# Design review: a minibinder against a TrpR-like protein

The binder covered a mostly helical surface of the TrpR-like protein YerC/YecD from Katanobacteria, where leucines, isoleucines and phenylalanines lie among lysines, arginines and short loops. The starting design, 65 residues long, laid two helices across it.

Target sequence: MPRVSPRPIKKEIEKEITANLGWVFSQLKSEPAAKDFLDDFLTDEERLMLAKRLAVIYLLKEGYSYNKISEALKITPVTIGKIRLISKSGKTRTTEIFNRTGKQLSLKETLSDLGIFRKQRSR

Starting binder sequence: SNDNSEVADFLYLLLDTLFVTFVLDLIEESGTDSEEDIEEALSEATELFDDFIDTFDEIIAEENS

The predicted pose of the binder on its target:
Amino acid sequence: MPRVSPRPIKKEIEKEITANLGWVFSQLKSEPAAKDFLDDFLTDEERLMLAKRLAVIYLLKEGYSYNKISEALKITPVTIGKIRLISKSGKTRTTEIFNRTGKQLSLKETLSDLGIFRKQRSR
Amino acid sequence: SNDNSEVADFLYLLLDTLFVTFVLDLIEESGTDSEEDIEEALSEATELFDDFIDTFDEIIAEENS
Repeated sequence: MPRVSPRPIKKEIEKEITANLGWVFSQLKSEPAAKDFLDDFLTDEERLMLAKRLAVIYLLKEGYSYNKISEALKITPVTIGKIRLISKSGKTRTTEIFNRTGKQLSLKETLSDLGIFRKQRSR
Repeated sequence: SNDNSEVADFLYLLLDTLFVTFVLDLIEESGTDSEEDIEEALSEATELFDDFIDTFDEIIAEENS
């Protein structure tokens, strides 16, 4: 049972505000616009939390162990496991997008430079 | 209208991150972390997000047509 709020709002209102949020996201046409939205909408802690969760999905797709991800991002292996199950549920597109586009996030290179990953240093 | 699949990909990455966050919050609120409880939280979150995702998909499809 989800416990989002002790006082549920009317279903019609919930659908409307959820749809409005979707419309707002569809208007974010650039990285600076998305950054401005995230800065206005979320606290610093919330933004870091979201950034960590996207990073977990990426590093899992890249085949990194739970222990290495946990060391790098300071997220427990239990939470990493939950994110893995959520990302494999068929309700998200993130792993497919990374696989299809071949997109490489600079995080992988940064973690290698910090010695967290066992990648070769040369080449 | 012009297609921009890179913009759509970016927006889905952001949406997925929010979805994952919402599911994790539901699981934490329940106080358990069994795979069955995770599946229950996924089902509830999907129901809430279906209209959101459908609206987003419609907007993107219209801009890509």

Nothing was measured; every structure and outcome here came from a structure prediction model. Each mutant was built from, and compared with, the best binder so far, called the template.

## 1. Leu42 to Ile, Phe56 to Thr

Mutating Leu42 to Ile and Phe56 to Thr gave a better predicted binder, which became the template. Ile42 kept the leucine's contacts with target Ile86 and Ser89, while Thr56 gave up the ring's contact with target Ser26. The contacts did not explain the gain, and neither mutation was tested alone.

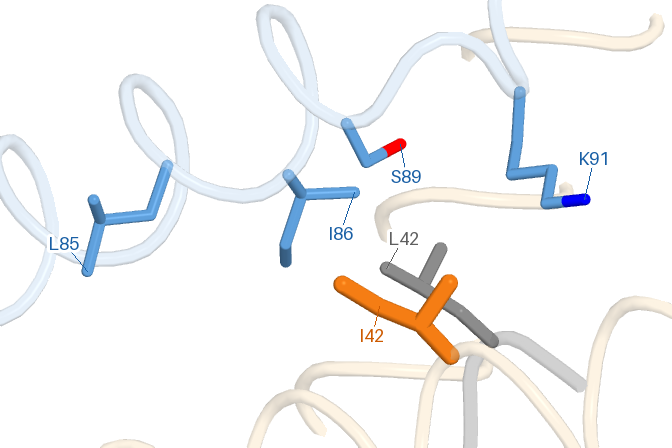
Leu42 to Ile near target Ile86 and Ser89, with the old side chain gray, the new one orange and target residues blue. In every panel, a dashed line is a polar contact in that particular model; the text goes by what most predictions agree on, which may be fewer bonds.

## 2. Ile53 to Val, Thr56 to Phe

With Ile53 to Val and Thr56 to Phe, the mutant scored about level with the template and was set aside. Neither old residue had steadily touched the target. Val53 grazed target Arg93 and the restored ring rested on target Phe25, without evident benefit.

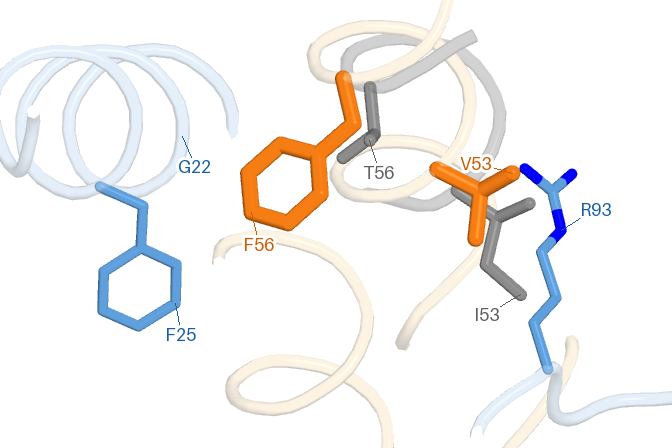
Thr56 to Phe and Ile53 to Val, with target Gly22, Phe25 and Arg93.

## 3. Thr17 to Phe, Ile27 to Val, Asp33 to Ser

The combination of Thr17 to Phe, Ile27 to Val and Asp33 to Ser underperformed in silico. Phe17 reached target Leu54 as well as Leu50, but binder Leu13 and Leu18 lost target Phe98 and Leu50, respectively. The ring may have crowded its neighbors, although Ser33 also met target Lys82 more faintly than the aspartate had.

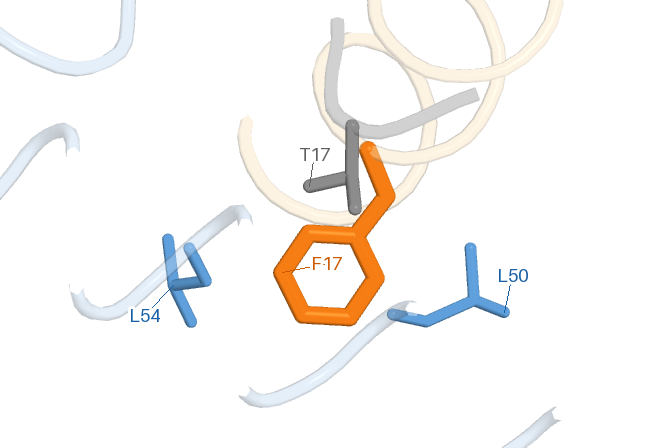
Thr17 to Phe beside target Leu50 and Leu54.

## 4. Leu14 to Ile, Leu18 to Met

Changing Leu14 to Ile and Leu18 to Met left predicted binding about the same, so the template stood. Position 14 stayed on target Phe25, while position 18 traded target Phe25 and Leu50 for Leu21, perhaps an even exchange of hydrophobic contacts.

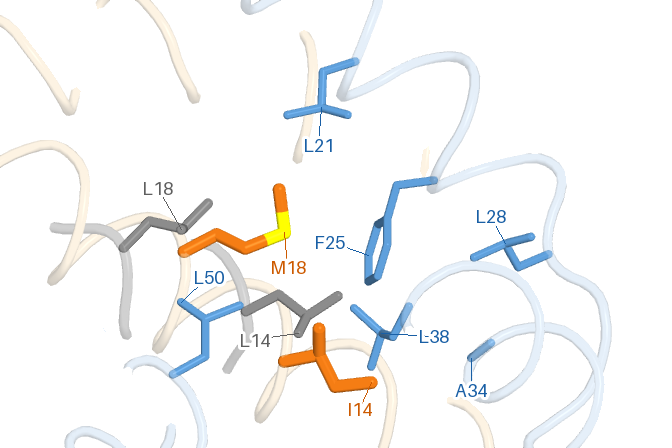
Leu18 to Met and Leu14 to Ile among target Leu21, Phe25 and Leu50.

## 5. Glu6 to Lys, Leu11 to Ile

Glu6 to Lys with Leu11 to Ile made little difference to the score and was not kept. Position 6 had no lasting target contact with either charge. Ile11, like the leucine, only brushed target Phe25 and Ser26.

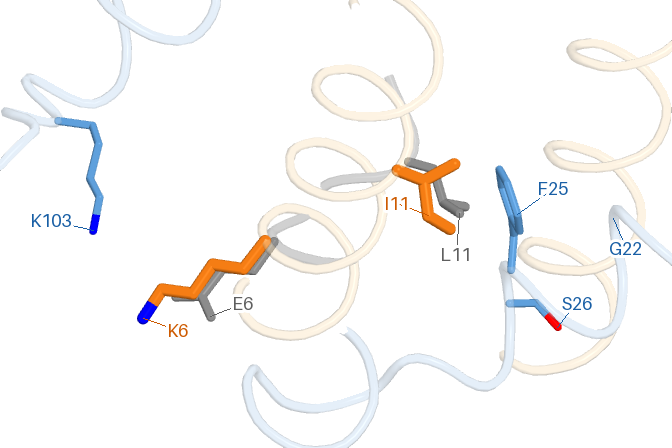
Leu11 to Ile and Glu6 to Lys, with target Phe25, Ser26 and Lys103.

## 6. Leu48 to Lys, Phe52 to Leu

The mutant carrying Leu48 to Lys and Phe52 to Leu was about as likely to bind, by the model, and the template remained. Lys48 turned a glancing contact with target Glu14 into a salt bridge. Leu52 kept target Leu21 but lost Thr18, Gly22 and Phe25, so the charge pair may have offset reduced packing.

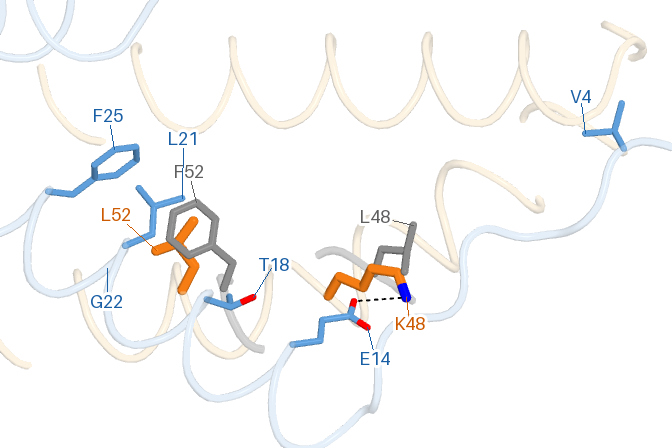
Phe52 to Leu and Leu48 to Lys, with target Glu14, Thr18, Leu21 and Phe25.

## 7. Asp9 to Asn, Leu13 to Lys, Leu14 to Glu

Together, Asp9 to Asn, Leu13 to Lys and Leu14 to Glu produced a far poorer predicted binder that could not be placed reliably. In the template, Asp9 paired with target Arg100, Leu13 lay against target Thr94, Ile97 and Phe98, and Leu14 touched target Phe25. Putting charges into that largely hydrophobic surface while removing a salt bridge was probably costly.

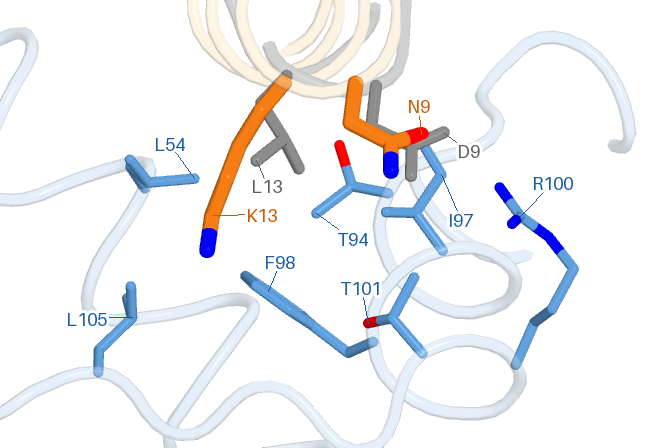
Leu13 to Lys and Asp9 to Asn, laid onto the template's pose near target Ile97, Phe98 and Arg100.

## 8. Glu40 to Lys, Ile42 to Phe

The pairing of Glu40 to Lys and Ile42 to Phe was far inferior by the score, and its position on the target was uncertain. Glu40 had had no regular partner, whereas Ile42 had sat against target Ile86 and Ser89. A ring too large for that spot was the likelier cause, though the charge reversal could also have mattered.

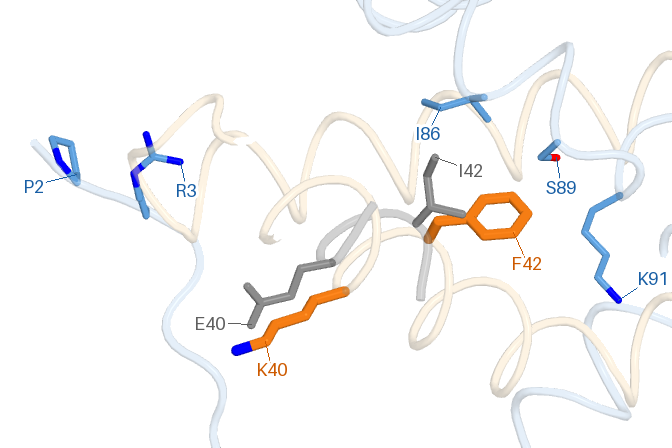
Ile42 to Phe and Glu40 to Lys, with target Arg3, Ile86 and Ser89.

## 9. Leu14 to Ile, Thr17 to Ala

Leu14 to Ile plus Thr17 to Ala was predicted to stabilize the complex, and both entered the template. Ile14 added target Leu38 to Phe25, and Ala17 added target Leu54 to Leu50. Since Ile14 had brought no gain in mutant 4, alanine may have mattered more, though it was never isolated. It met the same leucines as Phe17 had, plausibly without crowding them or burying threonine's hydroxyl.

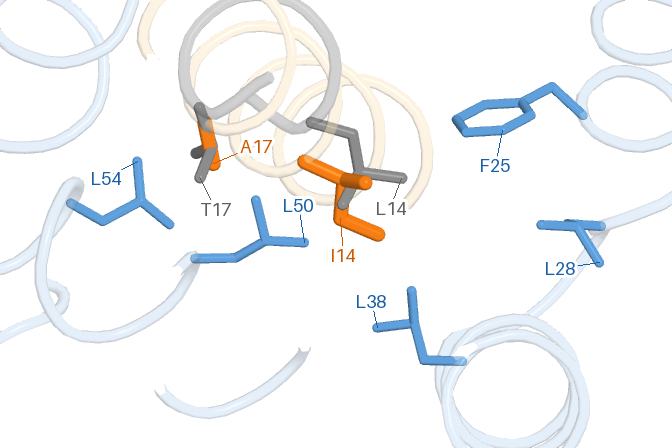
Thr17 to Ala and Leu14 to Ile among target Phe25, Leu38, Leu50 and Leu54.

## 10. Glu6 to Lys, Leu11 to Ile, Ile53 to Val

Combining Glu6 to Lys, Leu11 to Ile and Ile53 to Val roughly matched the template in silico without replacing it. Leu11 had rested on target Phe25 and Leu28, whereas Ile11 only skimmed the former, a loss that seemed tolerable. Lys6 found no steady partner, and Val53 again grazed target Arg93.

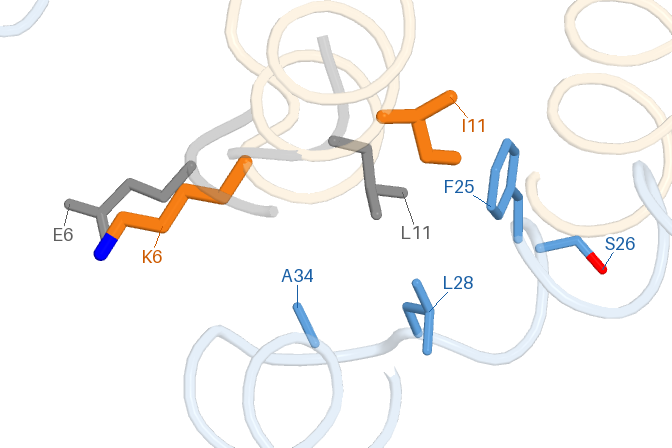
Leu11 to Ile and Glu6 to Lys, with target Phe25 and Leu28.

## 11. Leu11 to Val, Val20 to Trp

After Leu11 to Val and Val20 to Trp, the design was much less likely to bind, by the model. Trp20 kept valine's target partners, Arg53, Ile83 and Ile86, and added Leu54, Ile57, Thr92 and Thr94. Meanwhile, binder Val11 lost target Leu28 and binder Phe52 lost target Phe25. Despite its reach, the indole may have wedged the binder out of position.

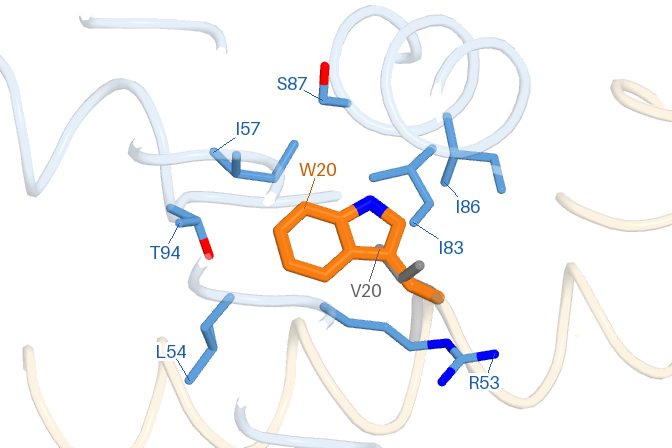
Val20 to Trp among target Arg53, Leu54, Ile57, Ile83 and Ile86.

## 12. Asp9 to Asn, Asp16 to Ser

Asp9 to Asn and Asp16 to Ser were together predicted to destabilize the complex greatly. Asp16 had hydrogen-bonded to the backbone of target Arg93 and Thr94 and to that threonine's side chain; Ser16 merely touched the threonine. Asn9 reduced the salt bridge with target Arg100 to a hydrogen bond. Either lost carboxylate could have contributed.

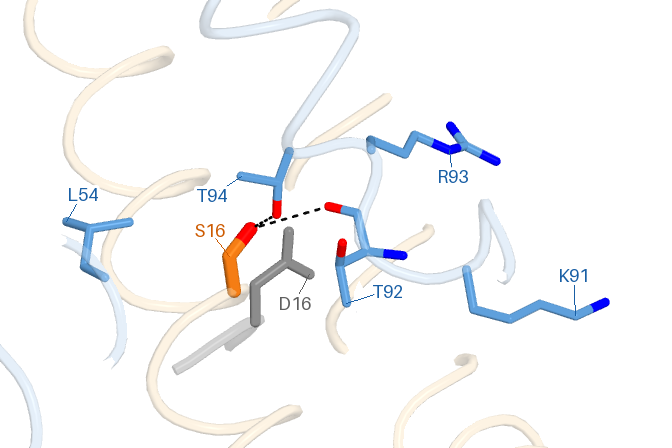
Asp16 to Ser beside target Thr92, Arg93 and Thr94.

## 13. Asp16 to Glu, Leu18 to Met

The mutant with Asp16 to Glu and Leu18 to Met underperformed by a wide margin in silico. Glu16 kept the backbone bond to target Arg93 but no longer bonded to target Thr94, and position 18 moved from target Leu50 to Phe25. Met18 had been tolerated in mutant 4, so suspicion fell on glutamate, whose extra methylene probably misplaced the carboxylate.

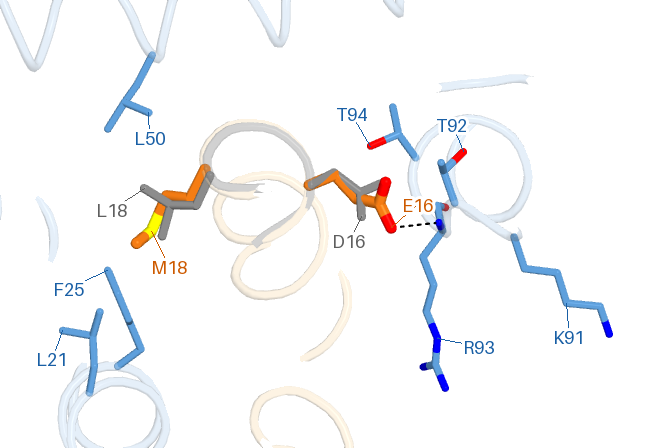
Asp16 to Glu and Leu18 to Met, with target Phe25, Leu50, Arg93 and Thr94.

## 14. Tyr12 to Met, Asp16 to His, Asp25 to Ala

Mutating Tyr12 to Met, Asp16 to His and Asp25 to Ala gave a much poorer predicted binder with no dependable placement. Tyr12 had leaned on target Arg93, and Asp25 on target Arg3. Histidine probably could not reproduce aspartate's hydrogen bonds, consistent with both earlier replacements at position 16, although the three effects were not separated.

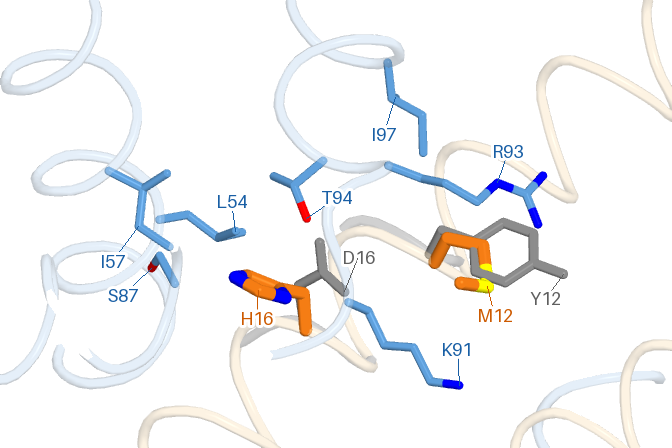
Asp16 to His and Tyr12 to Met near target Arg93, Thr94 and Ile97.

## 15. Leu18 to Val, Phe19 to Asn

Leu18 to Val with Phe19 to Asn proved greatly inferior by the score, and the model settled on no convincing complex. Leu18 had contacted target Leu50, while Phe19 had covered target Ile86, Lys91 and Thr92. Shortening one and making the other small and polar presumably removed needed hydrophobic packing.

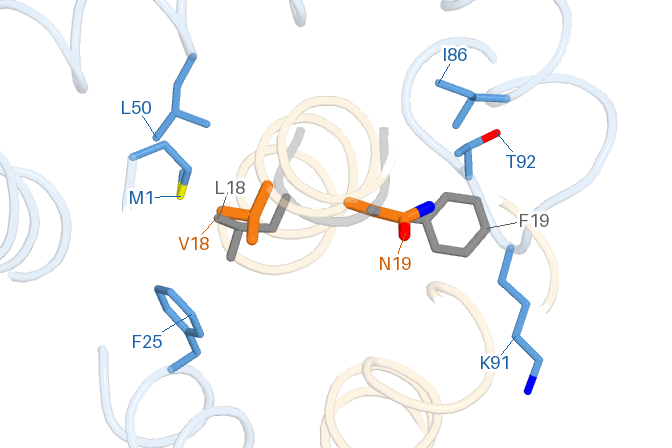
Phe19 to Asn and Leu18 to Val, with target Leu50, Ile86, Lys91 and Thr92.

## 16. Leu11 to Ile, Phe52 to Ile, Thr56 to Phe

With Leu11 to Ile, Phe52 to Ile and Thr56 to Phe, the mutant far outperformed the template in silico and replaced it. Ile11 kept target Phe25 and Leu28. Ile52 held target Thr18 and Leu21 but released Gly22 and Phe25. Phe56 covered both released residues and target Ser26, where threonine had made only glancing contact. Binder Asp51 also gained a salt bridge to target Lys15, and binder Thr55 met target Trp23.

Phe56 had brought no gain alongside Phe52 in mutant 2, nor had Ile11 in mutants 5 and 10. The smaller residue at 52 may have let the ring and its helix settle, though no single mutation could be credited.

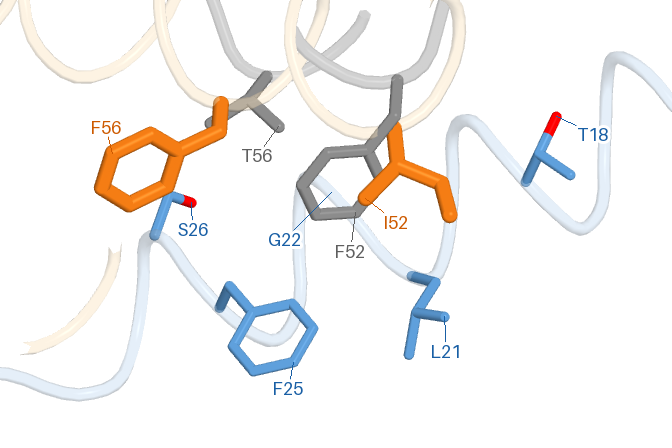
Phe52 to Ile and Thr56 to Phe along target Thr18, Leu21, Gly22, Phe25 and Ser26.

## What this target wants from a binder

Mutant 16 was the best design and a far better predicted binder than the start. It carried Leu11 to Ile, Leu14 to Ile, Thr17 to Ala, Leu42 to Ile and Phe52 to Ile, with Phe56 restored.

Final binder sequence: SNDNSEVADFIYLILDALFVTFVLDLIEESGTDSEEDIEEAISEATELFDDIIDTFDEIIAEENS

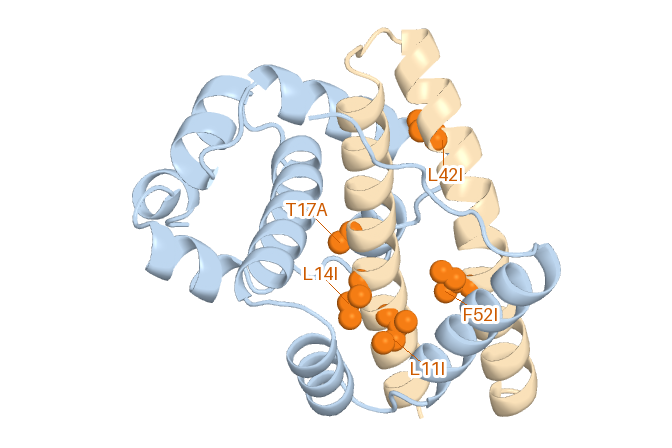
The final complex, with the target pale blue, the binder pale orange and side chains that differ from the start as orange spheres.

On the binder's first helix, the predictions favored a hydrophobic face: aliphatic residues at 11, 13, 14 and 18 against the surface around target Phe25, Leu50 and Phe98, a small alanine at 17, and Phe19 and Val20 around target Ile86. They also favored aspartate at 16, bonded to target Arg93 and Thr94, and keeping Asp9 opposite target Arg100. On the second helix, they preferred isoleucine at 42 against target Ile86, and Ile52 combined with Phe56 along the target helix from Thr18 to Ser26.

The predictions argued against bulky rings at binder positions 17, 20 and 42, charges at 13 and 14, a small polar residue at 19, and every tested replacement of Asp16. Each warning came from mutants with several changes, but together they favored side chains that fitted the available space over those that simply touched more of the target.